Substitutions in a minibinder against a cyanobacterial UvrC-like domain protein

The site posed a problem of mixed chemistry. Arginines and lysines, flexible and costly to strip of water, lay beside a helix displaying methionine, alanine and glutamate, and a binder had to accommodate them all. The target was a cyanobacteria-specific protein containing a UvrC-like endonuclease domain, from the Terrabacteria group.

Target sequence, possibly one domain of the protein: MEKFNVNNISKQNRQFELFGSNVNTSINFQNSNNLKIKGEILTEWRNRIYNHQYKISKDTHNKTFRQTSLPISTISNERKIDPFSLQPLSLNFWRTNQYIHNGPAMYFVIDSMENSKIILYIGETNSANKRWKGEHDCKNYLMNYKEALAHNKLSSHQDIRFFLDVPKEVKLRRKLEQQLIYLWLPPFNKETRDRWATTFINN

Starting minibinder, 71 residues: MSDEEILIRLFRLAKRAIPLIQAVRELKYEVEERYGEEDEDAKELDEIEDELEDVLDDLQDAIYRVQKRMQ

Computed backbone of the complex, before any changes:
Amino acid sequence: MEKFNVNNISKQNRQFELFGSNVNTSINFQNSNNLKIKGEILTEWRNRIYNHQYKISKDTHNKTFRQTSLPISTISNERKIDPFSLQPLSLNFWRTNQYIHNGPAMYFVIDSMENSKIILYIGETNSANKRWKGEHDCKNYLMNYKEALAHNKLSSHQDIRFFLDVPKEVKLRRKLEQQLIYLWLPPFNKETRDRWATTFINN
Amino acid sequence: MSDEEILIRLFRLAKRAIPLIQAVRELKYEVEERYGEEDEDAKELDEIEDELEDVLDDLQDAIYRVQKRMQ
Repeated sequence: MEKFNVNNISKQNRQFELFGSNVNTSINFQNSNNLKIKGEILTEWRNRIYNHQYKISKDTHNKTFRQTSLPISTISNERKIDPFSLQPLSLNFWRTNQYIHNGPAMYFVIDSMENSKIILYIGETNSANKRWKGEHDCKNYLMNYKEALAHNKLSSHQDIRFFLDVPKEVKLRRKLEQQLIYLWLPPFNKETRDRWATTFINN
Repeated sequence: MSDEEILIRLFRLAKRAIPLIQAVRELKYEVEERYGEEDEDAKELDEIEDELEDVLDDLQDAIYRVQKRMQ
């Protein structure tokens, strides 16, 4: 078993079978009012985001491990954070007794599909143990995204991850948030949404 | 009624809840600005917002259960 327990992290049986089984449960959305998003467009959009973030992930890893003539302290704070290495929690973490330190944090909403992970949204909070009340535009994009996946018989798993070593002062924390947003270019943040033409998801 | 039809309807319900929650939150902020954060109507709107967020979470759980059943 991998380093996580699916019963403790997510009620969605992550299922050890990532192959084949969903074909037998095909969903017929022909009578759906919102059948305009083609799976090819959704997949290509996701792949473009993945390609950018994969490059960033490799760049961050290389700078962390490489010996340089510059001290490690010269690496900017947002480049020291690897969101994909953080512990995944369910999006309803406050309802499922998942324990998070009470205090400020940076958080990352991550989408996992087969062999790829992307960051969909980056935010900050002054209290990581409270209900996630992120922008309603983000929640709307997430819901429409999930619907589009279901319509096209695609499946993915979303989680939220917290980075706790952040400034307590809100101005500094929001500066870090902006730096992370412009580094990773998540598609559902307002600042970077147009970079990927994401509005097609939000009919 | 098929599971596919149930799933479609659940997504519709969830998508309608999102703008309602936003409208309640906006009204809460307006009441707080006018009467203060300790105002009783502002506190009531805060509770209504939380209850609506719980409903949305329950709808998402229902979506998950229907999807799981269809596997």

All structures and outcomes here were computed with a structural model, and remain plausible but unverified predictions. Each candidate was compared with the incumbent, the best design up to that point.

The first candidate was I18D+Y64T. Ile18, on the binder's first helix, had rested against target Lys139, Asn140 and Met143, while binder Tyr64 had no stable contact. The predicted hold on the target was far looser, and no reliable binding mode emerged. Placing a carboxylate against Met143 was probably costly, though Y64T may have contributed.

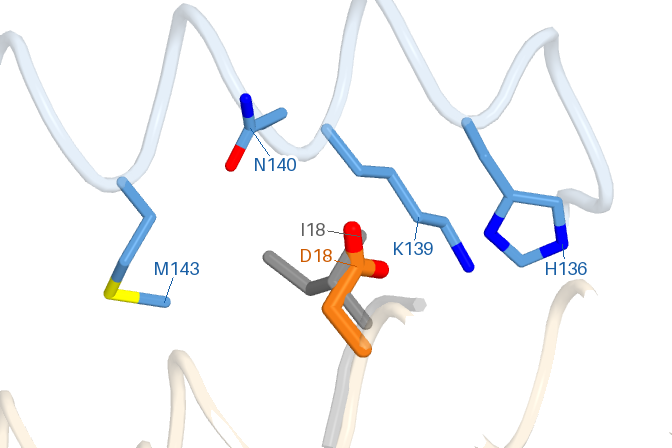
I18D overlaid on the earlier pose, with the old side chain gray, the new one orange, and target His136, Lys139, Asn140 and Met143 blue. These views use one predicted model apiece and draw its polar contacts as dashes; the text goes by what most predictions agree on, which may be fewer bonds.

E4R+D54I changed binder Glu4, which had no regular partner, and second-helix Asp54, which had formed a salt bridge with target Arg131. Under this pair, predicted binding was about the same, and the incumbent stayed. Arg4 grazed target His151, and Ile54 lay against target Trp94 and Arg95. Nonpolar contact may have offset the lost ion pair.

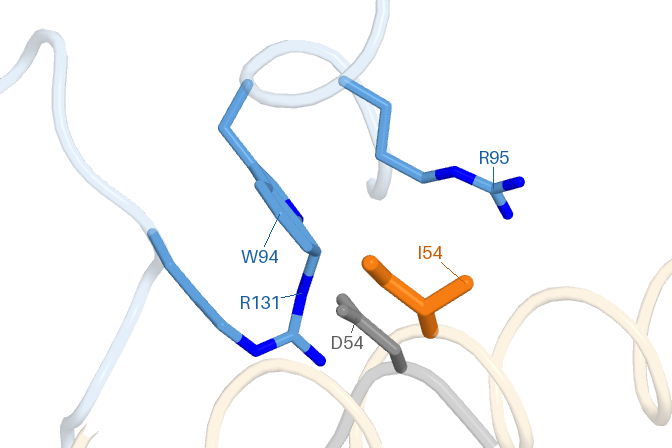
D54I with target Trp94, Arg95 and Arg131.

In Q22S+D61H, binder Gln22 had leaned on target His136, and binder Asp61 had brushed target Asn92. The pair was computed to be roughly binding-neutral and was not kept. Ser22 stayed against His136 and hydrogen-bonded to it, while His61 found no lasting partner. The pose shifted, bringing binder Glu53 against target Lys133 and moving binder Lys28 away from that like charge, with no evident net benefit.

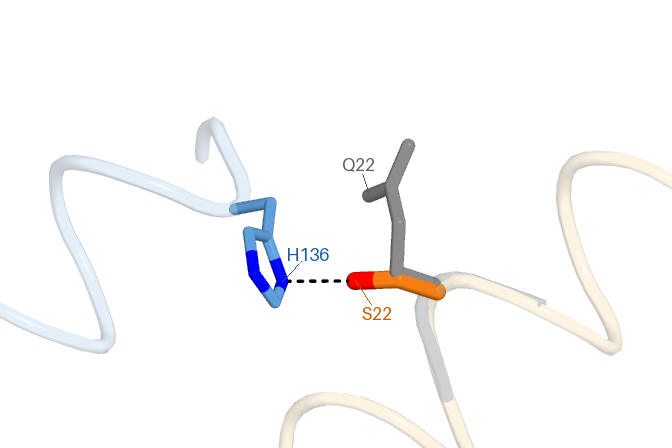
Q22S beside target His136, with the old binder overlaid on the new pose.

F11N+Q22T altered the same His136 contact along with binder Phe11, whose ring had sat among Met143, Lys146, Glu147 and Ala150 on a target helix. The predicted binding outlook was strongly negative. The binder could not be placed with confidence, plausibly because a small amide could not cover the nonpolar surface under the ring, although Thr22 could have shared the blame.

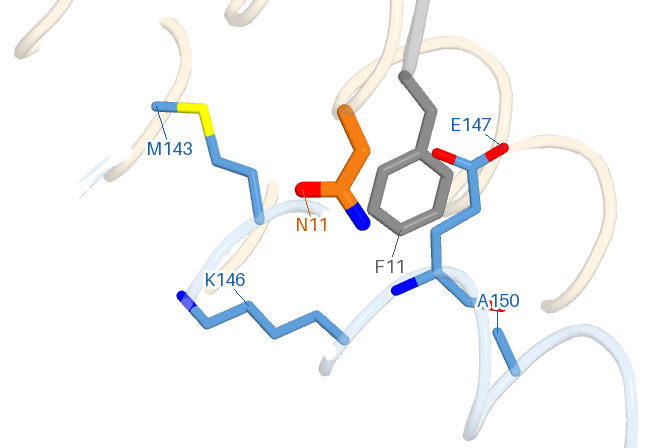
F11N with target Met143, Lys146, Glu147 and Ala150.

E4V+M70K changed residues near the two ends of the binder, neither in sustained contact with the target. Computationally, this candidate bound far less favorably than the incumbent. It had no dependable pose, and the contacts did not explain why.

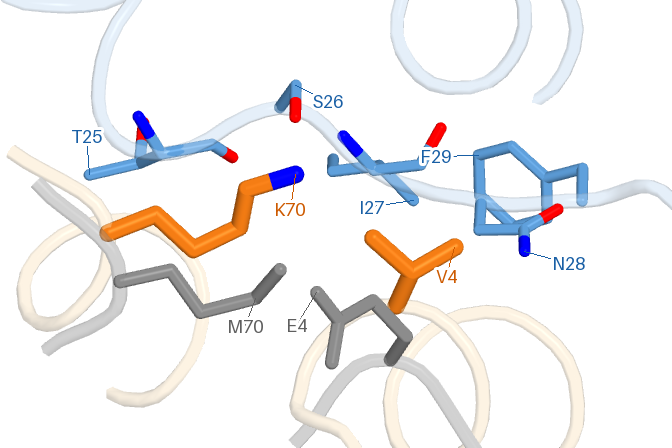
E4V+M70K overlaid on the earlier pose, with target residues Thr25 to Phe29.

D57A+V66T fell on the binder's second helix. Asp57 had lain against target Arg95 and formed salt bridges with it and Arg131, while Val66 was outside the interface. The modelled hold was tighter, and this candidate became the incumbent, carrying both substitutions forward. Ala57 still touched Arg95, Thr66 remained unengaged, and a shifted pose let binder Asp61 pair with Arg95. Thinning a crowded row of carboxylates may have helped the rest to pair, but neither substitution was tested alone.

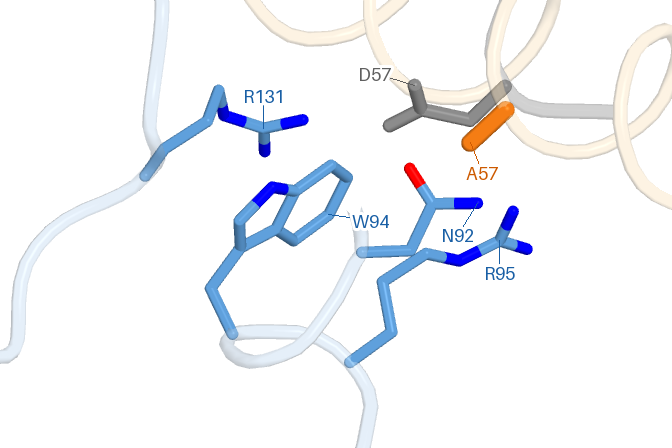
D57A with target Asn92, Trp94, Arg95 and Arg131.

I18S+D58Q replaced the binder's isoleucine against target Lys139, Asn140 and Met143, and its Asp58, a salt-bridge partner of target Arg95. Under these changes, predicted binding was far worse. No trustworthy pose remained. Serine presumably left nonpolar surface uncovered, while glutamine gave up a complementary charge.

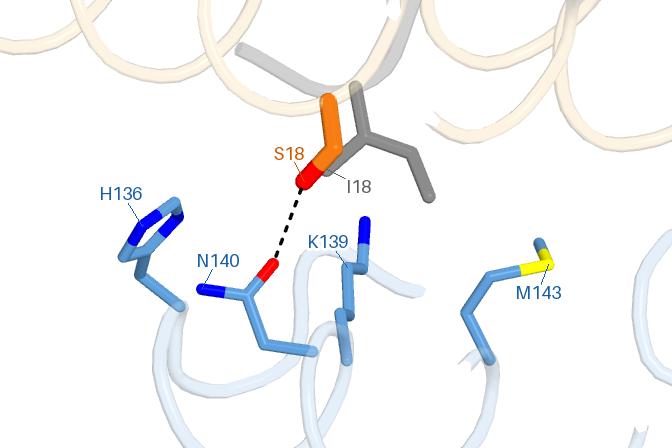
I18S with target His136, Lys139, Asn140 and Met143.

In E4D+F11N, binder Glu4 had only skimmed target Lys153, whereas binder Phe11 had covered the target patch between Met143 and Ala150. The pair was a large predicted loss for binding. Asn11 had now accompanied an unresolved complex with two different partner substitutions, which pointed to removal of the ring as the cause.

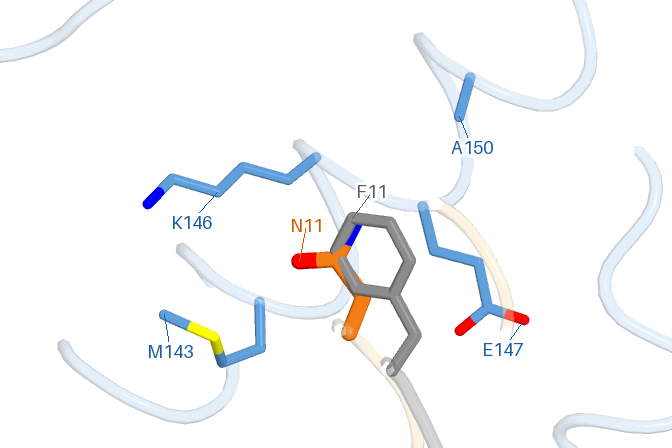
F11N shown against target Met143, Lys146, Glu147 and Ala150.

I18Y+A57Q enlarged two binder residues: Ile18, which had met target Lys139, Asn140 and Met143, and Ala57, which had met target Arg95. The computed outlook for binding was sharply negative, with no credible pose. Charged, small polar and aromatic replacements for Ile18 had all fared badly, suggesting a need for a medium-sized aliphatic group, though each came with a second change.

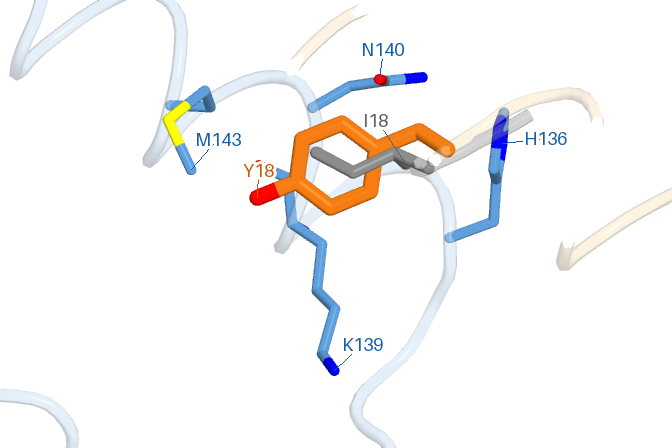
I18Y overlaid on the earlier pose, with target His136, Lys139, Asn140 and Met143.

K15F+Q22H lay on the first helix. Binder Lys15 had stretched along target Met143 and Glu147, forming a salt bridge to Glu147 and a hydrogen bond to Asn144, and binder Gln22 had touched target His136. In the model, this candidate bound less favorably than the incumbent. Phe15 contacted the same residues without the polar bonds, His22 stayed on His136, and the pose moved, parting binder Asp61 from target Arg95. Packing alone apparently could not replace the lysine's amino group.

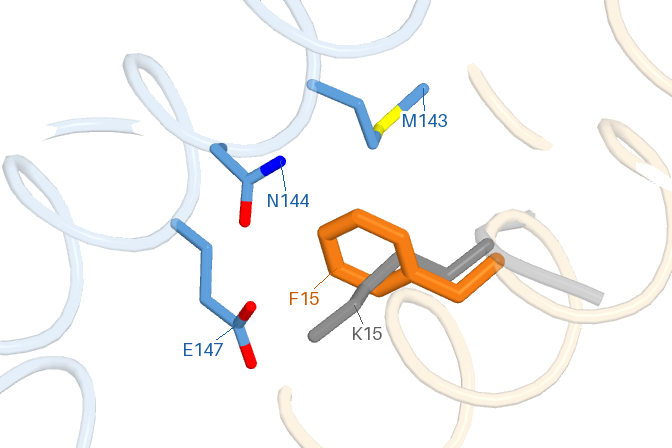
K15F with target Met143, Asn144 and Glu147, the old binder overlaid on the new pose.

K15Q+E53W changed that lysine along with binder Glu53, which had rested on target Arg131 and paired with target Lys139. The predicted hold was looser. Gln15 hydrogen-bonded to target Asn144 and Glu147, and Trp53 spread over target Arg131, Lys133 and Lys139. As the pose shifted, binder Asp54 gained a backbone hydrogen bond with target Arg95, but binder Glu49 lost its ion pair with Lys133. The new contacts probably did not repay the lost salt bridges and the lysine's packing.

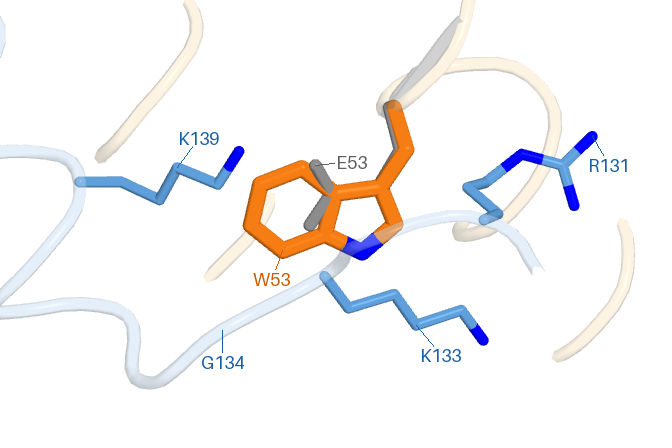
E53W with target Arg131, Lys133, Gly134 and Lys139, the old binder overlaid on the new pose.

F11Y+K15Y changed two binder residues a turn apart, both of which had contacted target Met143 and Glu147. With the two tyrosines, binding was expected to be far worse. No clear binding mode was found. The added hydroxyl at position 11 may have fitted poorly, and the salt bridge from position 15 was no longer possible.

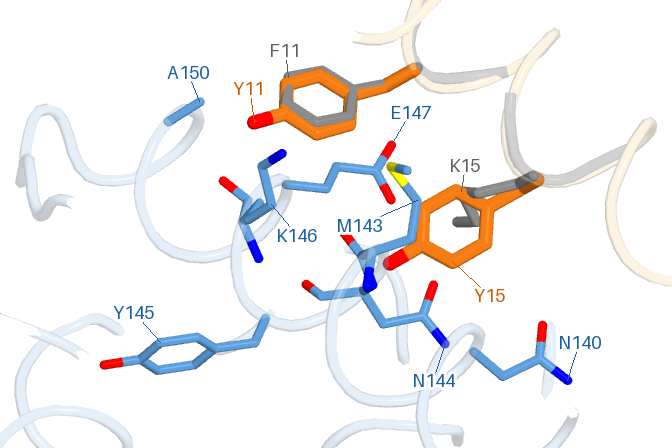
F11Y+K15Y overlaid on the earlier pose, with target residues including Met143, Asn144, Lys146 and Glu147.

F11Y+A57M altered the binder's ring beside target Met143 and Ala150, and its alanine beside target Arg95. This was a large computed loss for binding, and the pose was undetermined. Because binder Lys15 was intact, suspicion of Tyr11 grew, although the longer methionine could also have interfered.

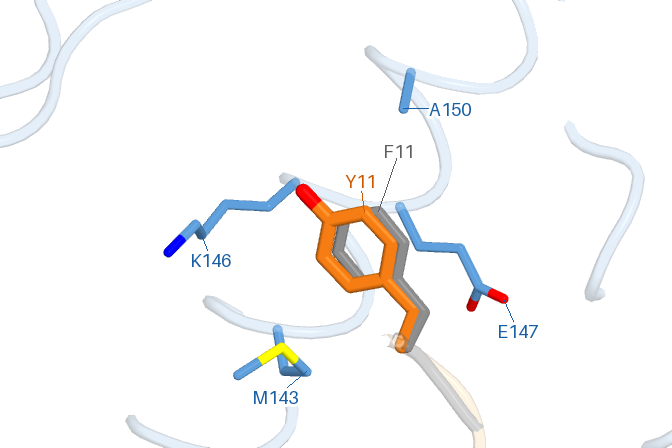
F11Y overlaid on the earlier pose, with target Met143, Lys146, Glu147 and Ala150.

F11Y+A57I changed the same contacts, with a branched side chain replacing the alanine on target Arg95. The modelled binding outlook was strongly negative, again without a reliable placement. The simplest reading was that the target patch could not accommodate a hydroxyl on the ring, though bulk at binder position 57 remained a possible contributor.

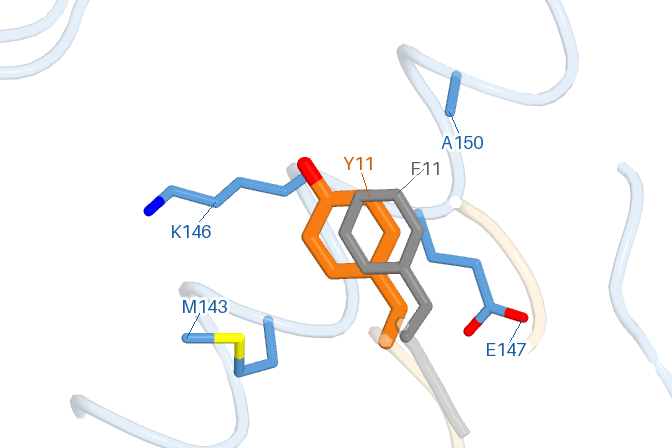
F11Y with target Met143, Lys146, Glu147 and Ala150.

F11D+A57E put acids in place of binder Phe11, whose target neighbors included Met143 and Glu147, and binder Ala57, next to target Arg95. Computationally, it bound much less favorably than the incumbent. No convincing complex formed. Asp11 probably both forfeited the ring's packing and repelled Glu147, and any attraction between Glu57 and Arg95 did not compensate.

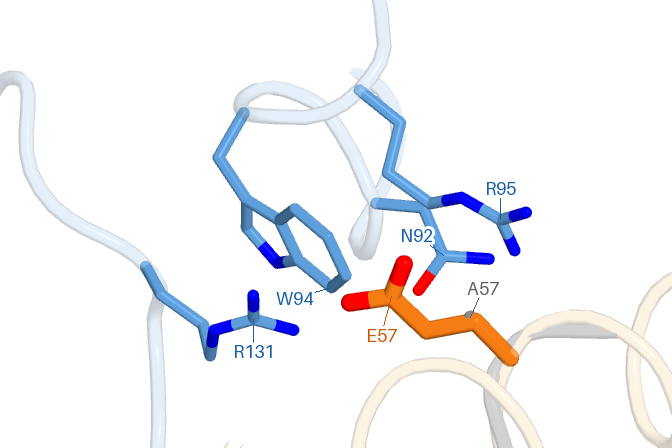
A57E overlaid on the earlier pose, with target Asn92, Trp94, Arg95 and Arg131.

In R25Y+E53D, binder Arg25 had made glancing contact with target Lys133 and Gly134, and binder Glu53 had touched target Arg131 and paired with Lys139. The predicted hold was tighter, and this candidate became the incumbent. Tyr25 settled against target Gly134 and His136, while Asp53 stayed on Arg131 but lost the Lys139 bridge. In the shifted pose, binder Asp46 paired with target Lys133, binder Asp54 gained a backbone hydrogen bond with target Arg95, and binder Asp61 lost its bridge to that arginine. Trading a positive charge near Lys133 for aromatic packing plausibly helped, but its share could not be separated from that of the shorter acid.

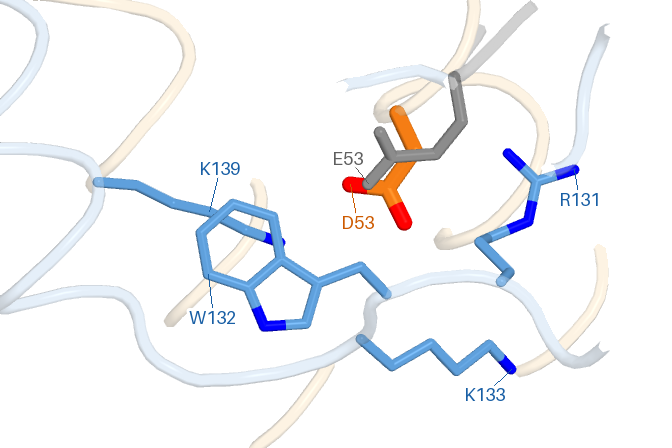
E53D with target Arg131, Trp132, Lys133 and Lys139.

The best design overall carried R25Y+E53D+D57A+V66T. It had a confidently modelled interface and was predicted to bind far better than the starting design.

Final sequence: MSDEEILIRLFRLAKRAIPLIQAVYELKYEVEERYGEEDEDAKELDEIEDELDDVLADLQDAIYRTQKRMQ

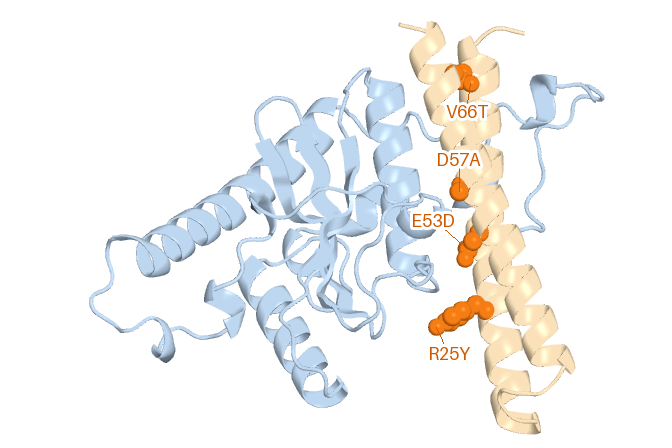
The whole final complex, with the target pale blue, the binder pale orange, and side chains that differ from the start as orange spheres.

The predictions favored a first helix that covered the target's Met143 region with Phe11, Ala14 and Ile18: a plain aromatic ring, a small side chain and a branched aliphatic one. They favored lysine at binder position 15, where it combined packing with polar bonds to target Asn144 and Glu147. Binder Ile21, Gln22 and Tyr25 gathered around target His136, and serine appeared tolerable at position 22.

On the second helix, the predictions favored acids facing the target's Arg95, Arg131 and Lys133, supplied by binder Asp46, Glu49, Asp50, Asp53, Asp54 and Asp58. Not every salt bridge seemed necessary, since the best design had alanine at position 57 and an earlier candidate tolerated isoleucine at 54. The changes to avoid were polar groups at position 11, even tyrosine's hydroxyl, polar or aromatic residues at 18, and loss of the charge at 15, with larger residues at 57 unproven. Because every substitution was made as part of a pair, each of these preferences remained an inference.